# Mutating a nanobody against a cro/C1-type helix-turn-helix protein

How can a binder cover a hydrophobic patch while satisfying the charged groups around it? That is the problem posed by this site on an HTH cro/C1-type domain-containing protein from Bacillota. Leucine, isoleucine and valine lie among acidic and basic side chains and exposed backbone, and any polar group that loses its water needs another partner.

The binder is a 121-residue nanobody (VHH). All structures and effects on binding here are computed, not measured, and reflect how a structure prediction model judges the interface.

Target sequence: MPISIKLKEILKERDLSQRELARITGLRPNTISHLCSDNVDRVYLSTIETVCKVLDIDIQELIEVE

Starting binder: QWQLVESGGGLVQAGGSLRLSCTASGFTYPVYMEGWYRQTAGNEREWVAWIYSDGKPYVADSVEGRFTISRDNAKNTVYLQMNSLKPEDTAVYYCAALDRNYRIGGSKKYWGQGTPVTVSS

Predicted starting complex, target first:
Amino acid sequence: MPISIKLKEILKERDLSQRELARITGLRPNTISHLCSDNVDRVYLSTIETVCKVLDIDIQELIEVE
Amino acid sequence: QWQLVESGGGLVQAGGSLRLSCTASGFTYPVYMEGWYRQTAGNEREWVAWIYSDGKPYVADSVEGRFTISRDNAKNTVYLQMNSLKPEDTAVYYCAALDRNYRIGGSKKYWGQGTPVTVSS
Repeated sequence: MPISIKLKEILKERDLSQRELARITGLRPNTISHLCSDNVDRVYLSTIETVCKVLDIDIQELIEVE
Repeated sequence: QWQLVESGGGLVQAGGSLRLSCTASGFTYPVYMEGWYRQTAGNEREWVAWIYSDGKPYVADSVEGRFTISRDNAKNTVYLQMNSLKPEDTAVYYCAALDRNYRIGGSKKYWGQGTPVTVSS
């Protein structure tokens, strides 16, 4: 079953750029842009944790199983 | 019946200060996240600052060290203290609130009417 990462949609909802998210998370811009892409097949758990904490969301809001 | 009411905008000289206020009503308070955005003519709306219900703040790089966001839960009010204002800070400033329904997952964003800020050189 496809798993999708909803980061692109969340950023649009928040009117927040990928650059600003990278800055406030401390993650590399390439990490953020990759998470917003169509072909994510792996991600560090620490990256998930950091993004969820900064955006104050549950993991199920970030990662969806279709 | 939600409302977000901004106040405190106006004309100020470069280097001056303004304090914007946004009072929320009709939400379950404290609201999950409140923030400020700004928009100049012909440009997309730009994030300025957020504050979460636990008081954790974030500000945009362009205003870090100059703008501070805070909240007063007793008044259901969020403040944006803007110091060391520059002409490039001239914009319409919008309060936004992100309300969240934990039972069904997801969130909804609400906007205030906007308050104009002009910084003259």

Numbering runs sequentially along each chain and follows no antibody scheme. Every mutation is in the binder. Each variant is built from and compared with the reference, the best design so far, which is initially the starting binder.

## Y52F, Y58F and R100K

Suppose Y52F, Y58F and R100K are introduced together. What happens to binding?

Prediction: It probably weakens.

In CDR2, Y52 hydrogen-bonds to target R14 and the backbone of target V54 and L55, while Y58 rests against target I24 and V54. In CDR3, R100 bonds to the backbone of target D56 and forms a salt bridge with target E61. Phenylalanine lacks tyrosine's hydroxyl, and lysine lacks arginine's broad guanidinium group. Lost hydrogen bonding is a plausible cause, but the variant has no reliable pose and no single mutation can be blamed.

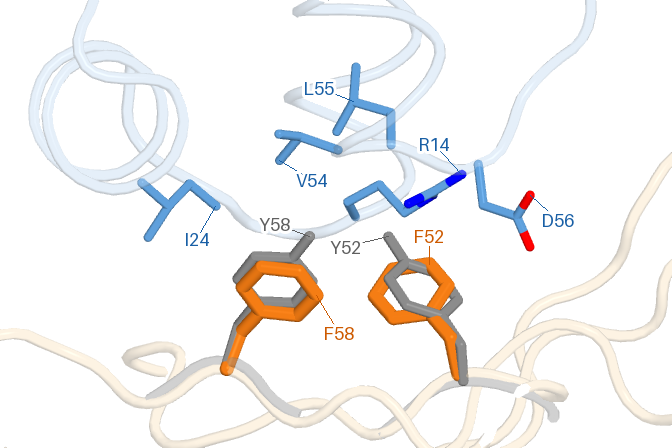
Y52F and Y58F are laid onto the reference pose near target R14, I24, V54, L55 and D56, with old side chains gray, new ones orange and target residues blue. These views use one predicted model apiece and draw its polar contacts as dashes; the description keeps to bonds found in a majority of the models.

## R100E

Does R100E favour binding or disfavour it?

Prediction: The model disfavours it.

This reverses the charge of the CDR3 residue that pairs with target E61. Glutamate also cannot donate arginine's hydrogen bond to the backbone of target D56. Its own contacts are uncertain, but it probably suits this acidic stretch poorly.

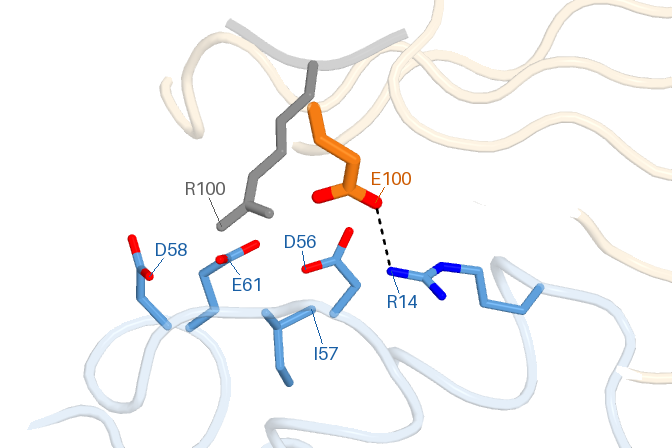
R100E is shown with target R14, D56, I57, D58 and E61.

## P57I, G105Y and K109M

We need a binder at least as good as the reference. Does the variant with P57I, G105Y and K109M clear that bar?

Prediction: Yes, it is expected to surpass it, and it becomes the reference.

In CDR3, K109 bonds to the backbone of target E13 and R14 and pairs with target D15. M109 keeps only the packing against R14, which suits its flexible, nonpolar chain, and framework R45 takes over the salt bridge. Binder positions 57 (CDR2) and 105 (CDR3) have no consistent target contact before or after.

Elsewhere, binder W47 trades packing on target E20 for a backbone hydrogen bond, binder V59 and E64 release target R23, and binder D54 approaches the like-charged target D56. These mixed changes do not clearly explain the gain, which belongs to the three mutations jointly.

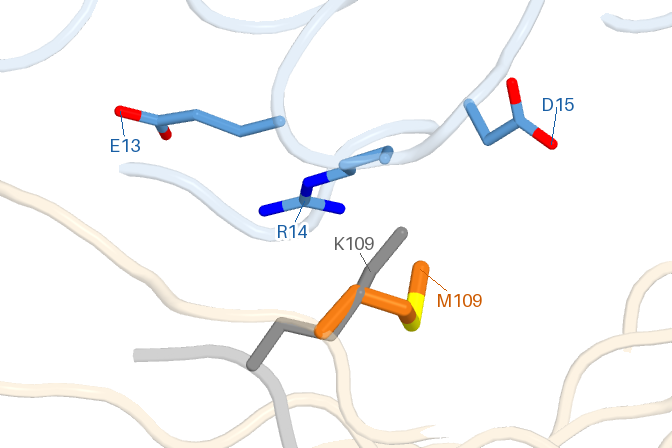
K109M is shown with target E13, R14 and D15.

## R100Y

Where does the R100Y variant land relative to the reference?

Prediction: Far below it.

R100 still engages target E61 and the backbone of target D56. Tyrosine offers a hydroxyl, but on a rigid, uncharged ring, and the model cannot place this variant with confidence. As with glutamate, the loss of a long, positive hydrogen-bond donor is a likely cause.

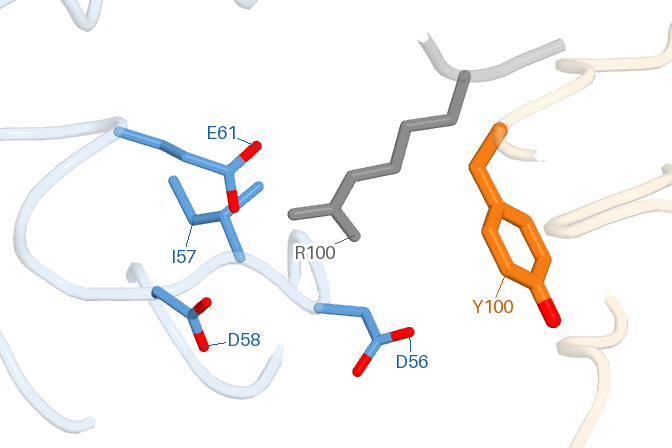
R100Y is overlaid on the reference pose beside target D56, I57, D58 and E61.

## Y58D

Does Y58D cost us anything in binding?

Prediction: Yes, a large loss is expected.

The CDR2 tyrosine covers target I24 and V54, both hydrophobic residues in helices. No dependable pose emerges with aspartate, which is probably too short to cover them and costly to bury because of its charge.

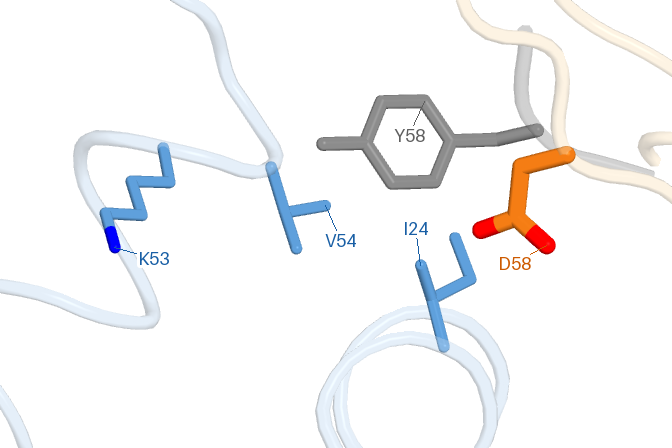
Y58D is overlaid on the reference pose beside target I24, K53 and V54.

## K56R

Does the K56R variant outperform the reference?

Prediction: No, they perform alike, so K56 stays.

Either side chain at this CDR2 position bonds to the backbone of target K53 and forms a salt bridge with target D56. Arginine adds packing against that aspartate, while binder Y52 loses its packing against target L55. Both long, positive residues appear able to do the job.

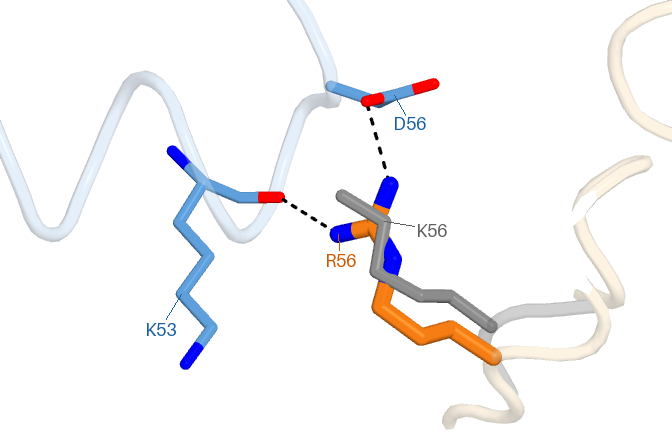
K56R is shown with target K53 and D56.

## Y32V

Suppose Y32V is introduced. What happens to binding?

Prediction: Probably very little, and the reference stands.

In CDR1, Y32 lies against target D56 and bonds to its backbone, whereas the smaller valine hardly reaches it. Binder K56 loses its salt bridge and binder Y52 its packing on target L55. In exchange, binder W47 regains packing on target E20, and binder D54 no longer sits near the negative charge of target D56. These changes may offset one another.

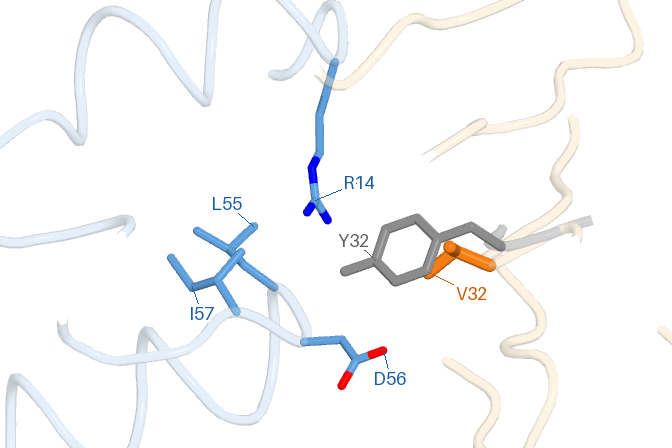
Y32V is shown with target R14, L55, D56 and I57.

## S107H

Does S107H favour binding or disfavour it?

Prediction: Neither, it seems, so S107 remains.

This CDR3 serine only grazes target E13. The larger histidine reaches far enough to hydrogen-bond and pack with it, and binder W47 gains packing on target E20. The added contacts bring no computed advantage, perhaps because water already serves the glutamate well.

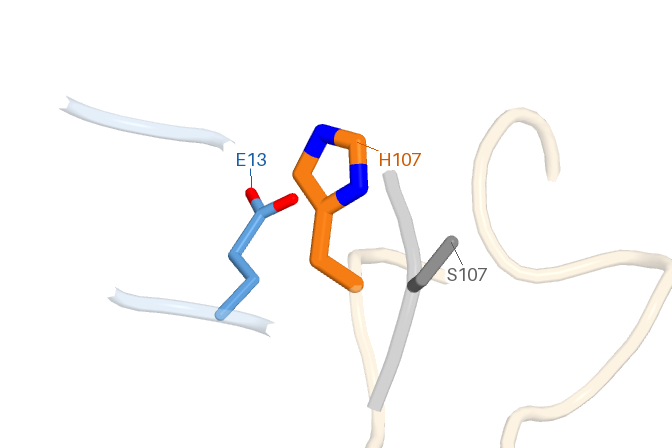
S107H is shown with target E13.

## Y58V

Does the Y58V variant at least match the reference?

Prediction: No, it falls far short.

Valine is hydrophobic, like the target I24 and V54 that Y58 covers, yet the variant's placement is unresolved. Taken with Y58D, this suggests that nonpolar character is insufficient and that the reach and broad face of tyrosine matter.

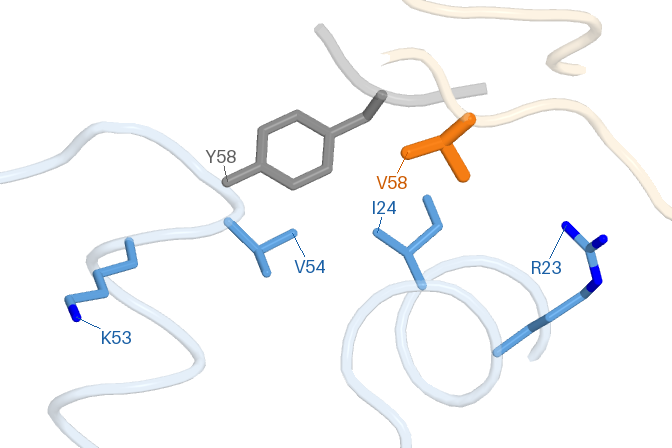
Y58V is shown with target R23, I24, K53 and V54.

## G106R

Where does the G106R variant land relative to the reference?

Prediction: Far above it, and G106R is carried forward.

The CDR3 glycine makes only glancing contact with target E13. Arginine extends to a salt bridge with target E64. Its neighbours gain as well: binder R100 pairs with target D58, and binder Y105 packs against the same residue. Binder W47 also packs on target E20 again. The positive charge plausibly complements this acidic region, and replacing glycine may steady the loop.

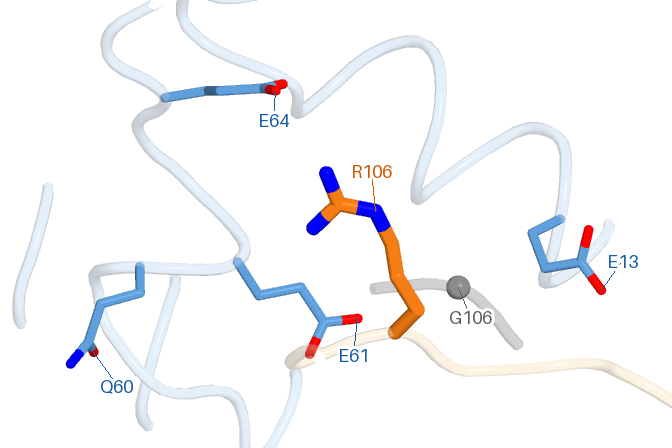
G106R is shown with target E13, Q60, E61 and E64.

## D99E

Does D99E cost us anything in binding?

Prediction: No, it gains in the model and becomes the reference.

Neither acid at this CDR3 position holds a lasting contact with the target. Elsewhere, binder Y32 switches its hydrogen bond from the backbone of target D56 to target R14, and binder V59 and E64 regain their bonds to target R23. Binder W47 loses its backbone bond to target E20, and binder R100 its salt bridge with target D58. The extra methylene may act indirectly through loop shape, but the contacts do not establish how.

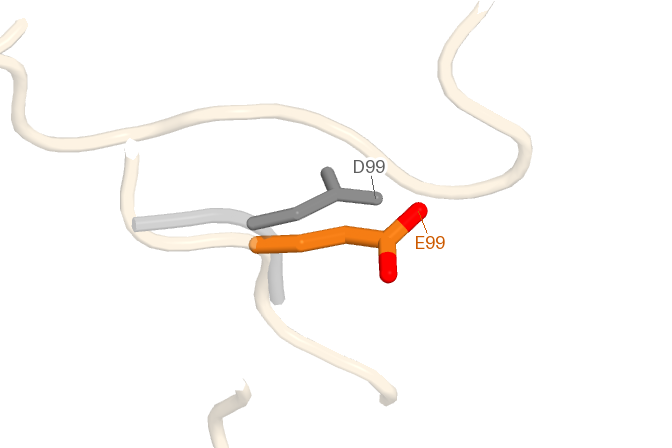
D99E is shown with no target residue close enough to draw.

## W50Y, V59D and R100Y

Does the variant with W50Y, V59D and R100Y outperform the reference?

Prediction: No, it underperforms by a wide margin.

In CDR2, W50 spans target R14, L16 and L55, and the backbone of V59 bonds to target R23. In CDR3, R100 now engages both the backbone and the charge of target D56. The variant shrinks a ring, adds an acid and removes a positive charge, and its contacts cannot be trusted. R100Y alone is very unfavourable on an earlier reference, so little can be inferred about the other two mutations.

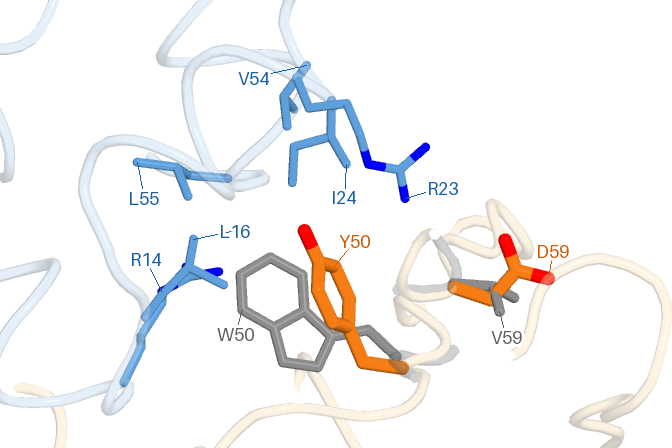
W50Y and V59D are overlaid on the reference pose near target R14, L16, R23, I24, V54 and L55.

## W50F, Y58L and S107G

Suppose W50F, Y58L and S107G are introduced together. What happens to binding?

Prediction: It probably weakens greatly.

W50 and Y58 in CDR2 together cover target L16, I24, V54 and L55, while S107 in CDR3 now bonds to target E61 through both backbone and side chain. The model finds no convincing pose for the variant. Smaller side chains may leave the hydrophobic patch poorly covered, and glycine removes a hydroxyl, but these effects cannot be separated.

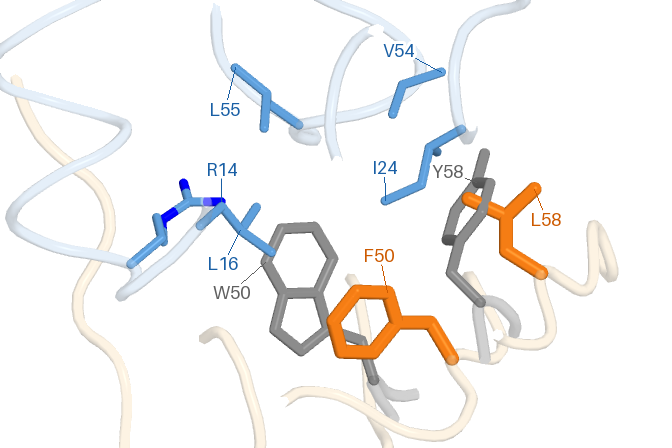
W50F and Y58L are shown with target R14, L16, I24, V54 and L55.

## Y29F, M33Q and W50F

Do Y29F, M33Q and W50F together favour binding or disfavour it?

Prediction: They are expected to disfavour it strongly.

In CDR1, Y29 has no persistent target contact and M33 only brushes target R14. W50 sits against target R14, L16 and L55, so losing its broad indole ring is the natural suspect. However, the new contacts are unknown, and the CDR1 mutations could disturb the binder's own structure.

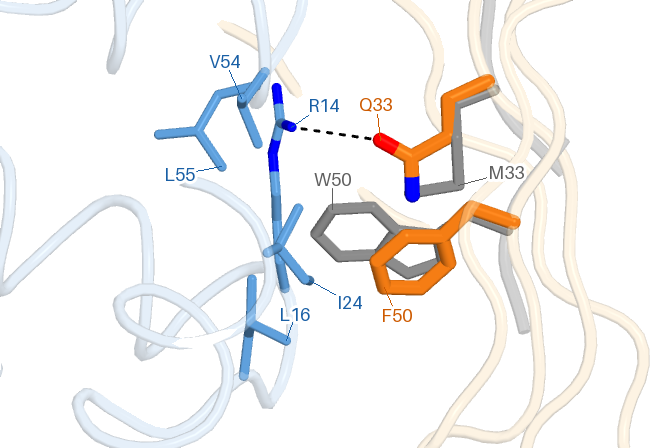
W50F and M33Q are shown with target R14, L16, I24, V54 and L55.

## R106K

Is the R106K variant at least as good as the reference?

Prediction: Yes, it roughly matches it, and R106 stays.

In this reference, R106 in CDR3 no longer shows its salt bridge with target E64 and merely skims target E61. Lysine does likewise. The benefit over glycine may therefore come from general positive charge or loop shape more than from one particular ion pair.

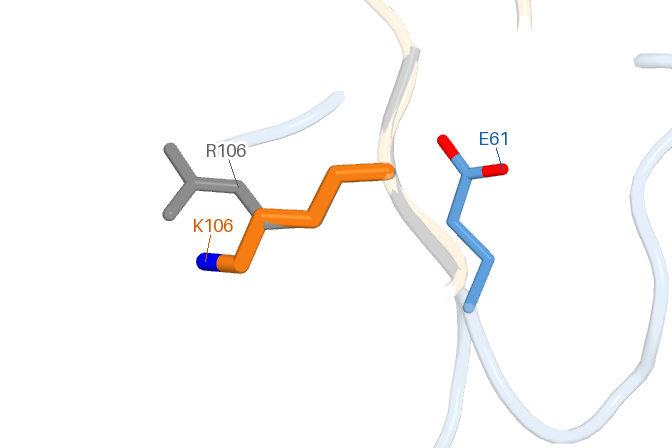
R106K is shown with target E61.

## W50R, Y58F and R106N

Where does the variant with W50R, Y58F and R106N land relative to the reference?

Prediction: Far below it.

W50R puts a charge where tryptophan meets two target leucines and the positive target R14. Y58F removes the hydroxyl from the ring over target I24 and V54, and R106N removes a charge near target E61. Poor packing and repulsion at binder position 50 are plausible, but the pose is uncertain and all three mutations may contribute.

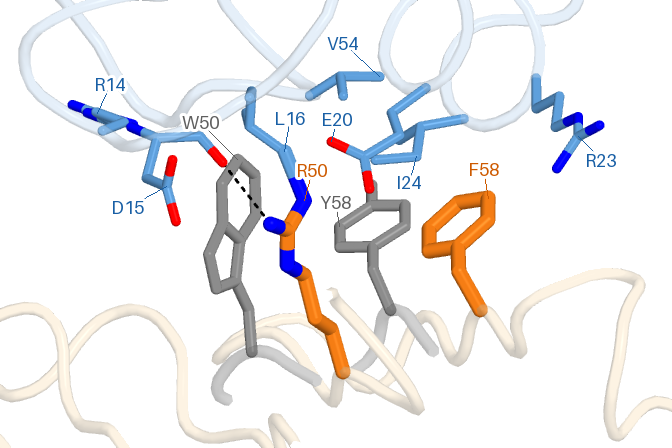
W50R and Y58F are shown with target R14, D15, L16, E20, R23, I24 and V54.

## The resulting design

The best design overall carries P57I, D99E, G105Y, G106R and K109M. Its predicted binding is far better than that of the starting binder, and its interface is modelled with confidence.

Final binder: QWQLVESGGGLVQAGGSLRLSCTASGFTYPVYMEGWYRQTAGNEREWVAWIYSDGKIYVADSVEGRFTISRDNAKNTVYLQMNSLKPEDTAVYYCAALERNYRIYRSKMYWGQGTPVTVSS

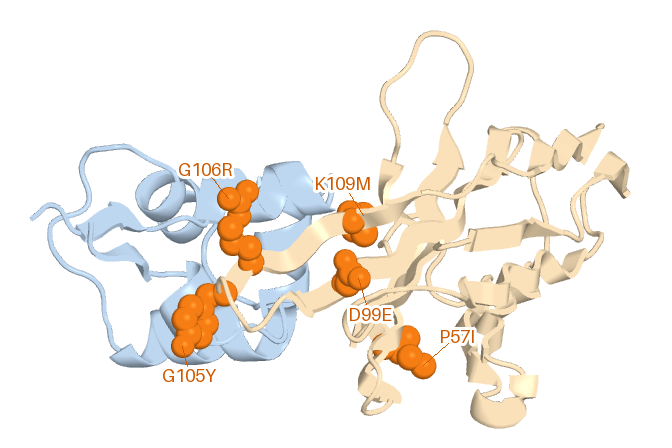
The whole final complex shows the target in pale blue and the binder in pale orange, with side chains that differ from the start as orange spheres.

## What this target wants from a binder

The predictions favour large aromatic residues in CDR2 over the hydrophobic patch: W50 on target R14, L16 and L55, and Y58 on target I24 and V54. Binder Y52 adds packing and hydrogen bonds to target R14 and the V54 backbone. The evidence is most direct for Y58, since W50 and Y52 change only alongside other residues.

In CDR3, they favour arginine at 100 beside target D56, and either arginine or lysine at 106 near the target's acidic end. They also favour E99, apparently indirectly, and binder I57, Y105 and M109 as a group. The framework completes the modelled interface, although its contributions are untested: Y37, R45 and W111 meet target D15, W47 covers target L16, E20 and I24, and binder D61 and E64 meet target R23.

Y32V, K56R and S107H appear tolerated but bring no predicted gain. The predictions argue against short side chains at binder position 58, acidic or aromatic replacements for R100, and combinations that give up W50.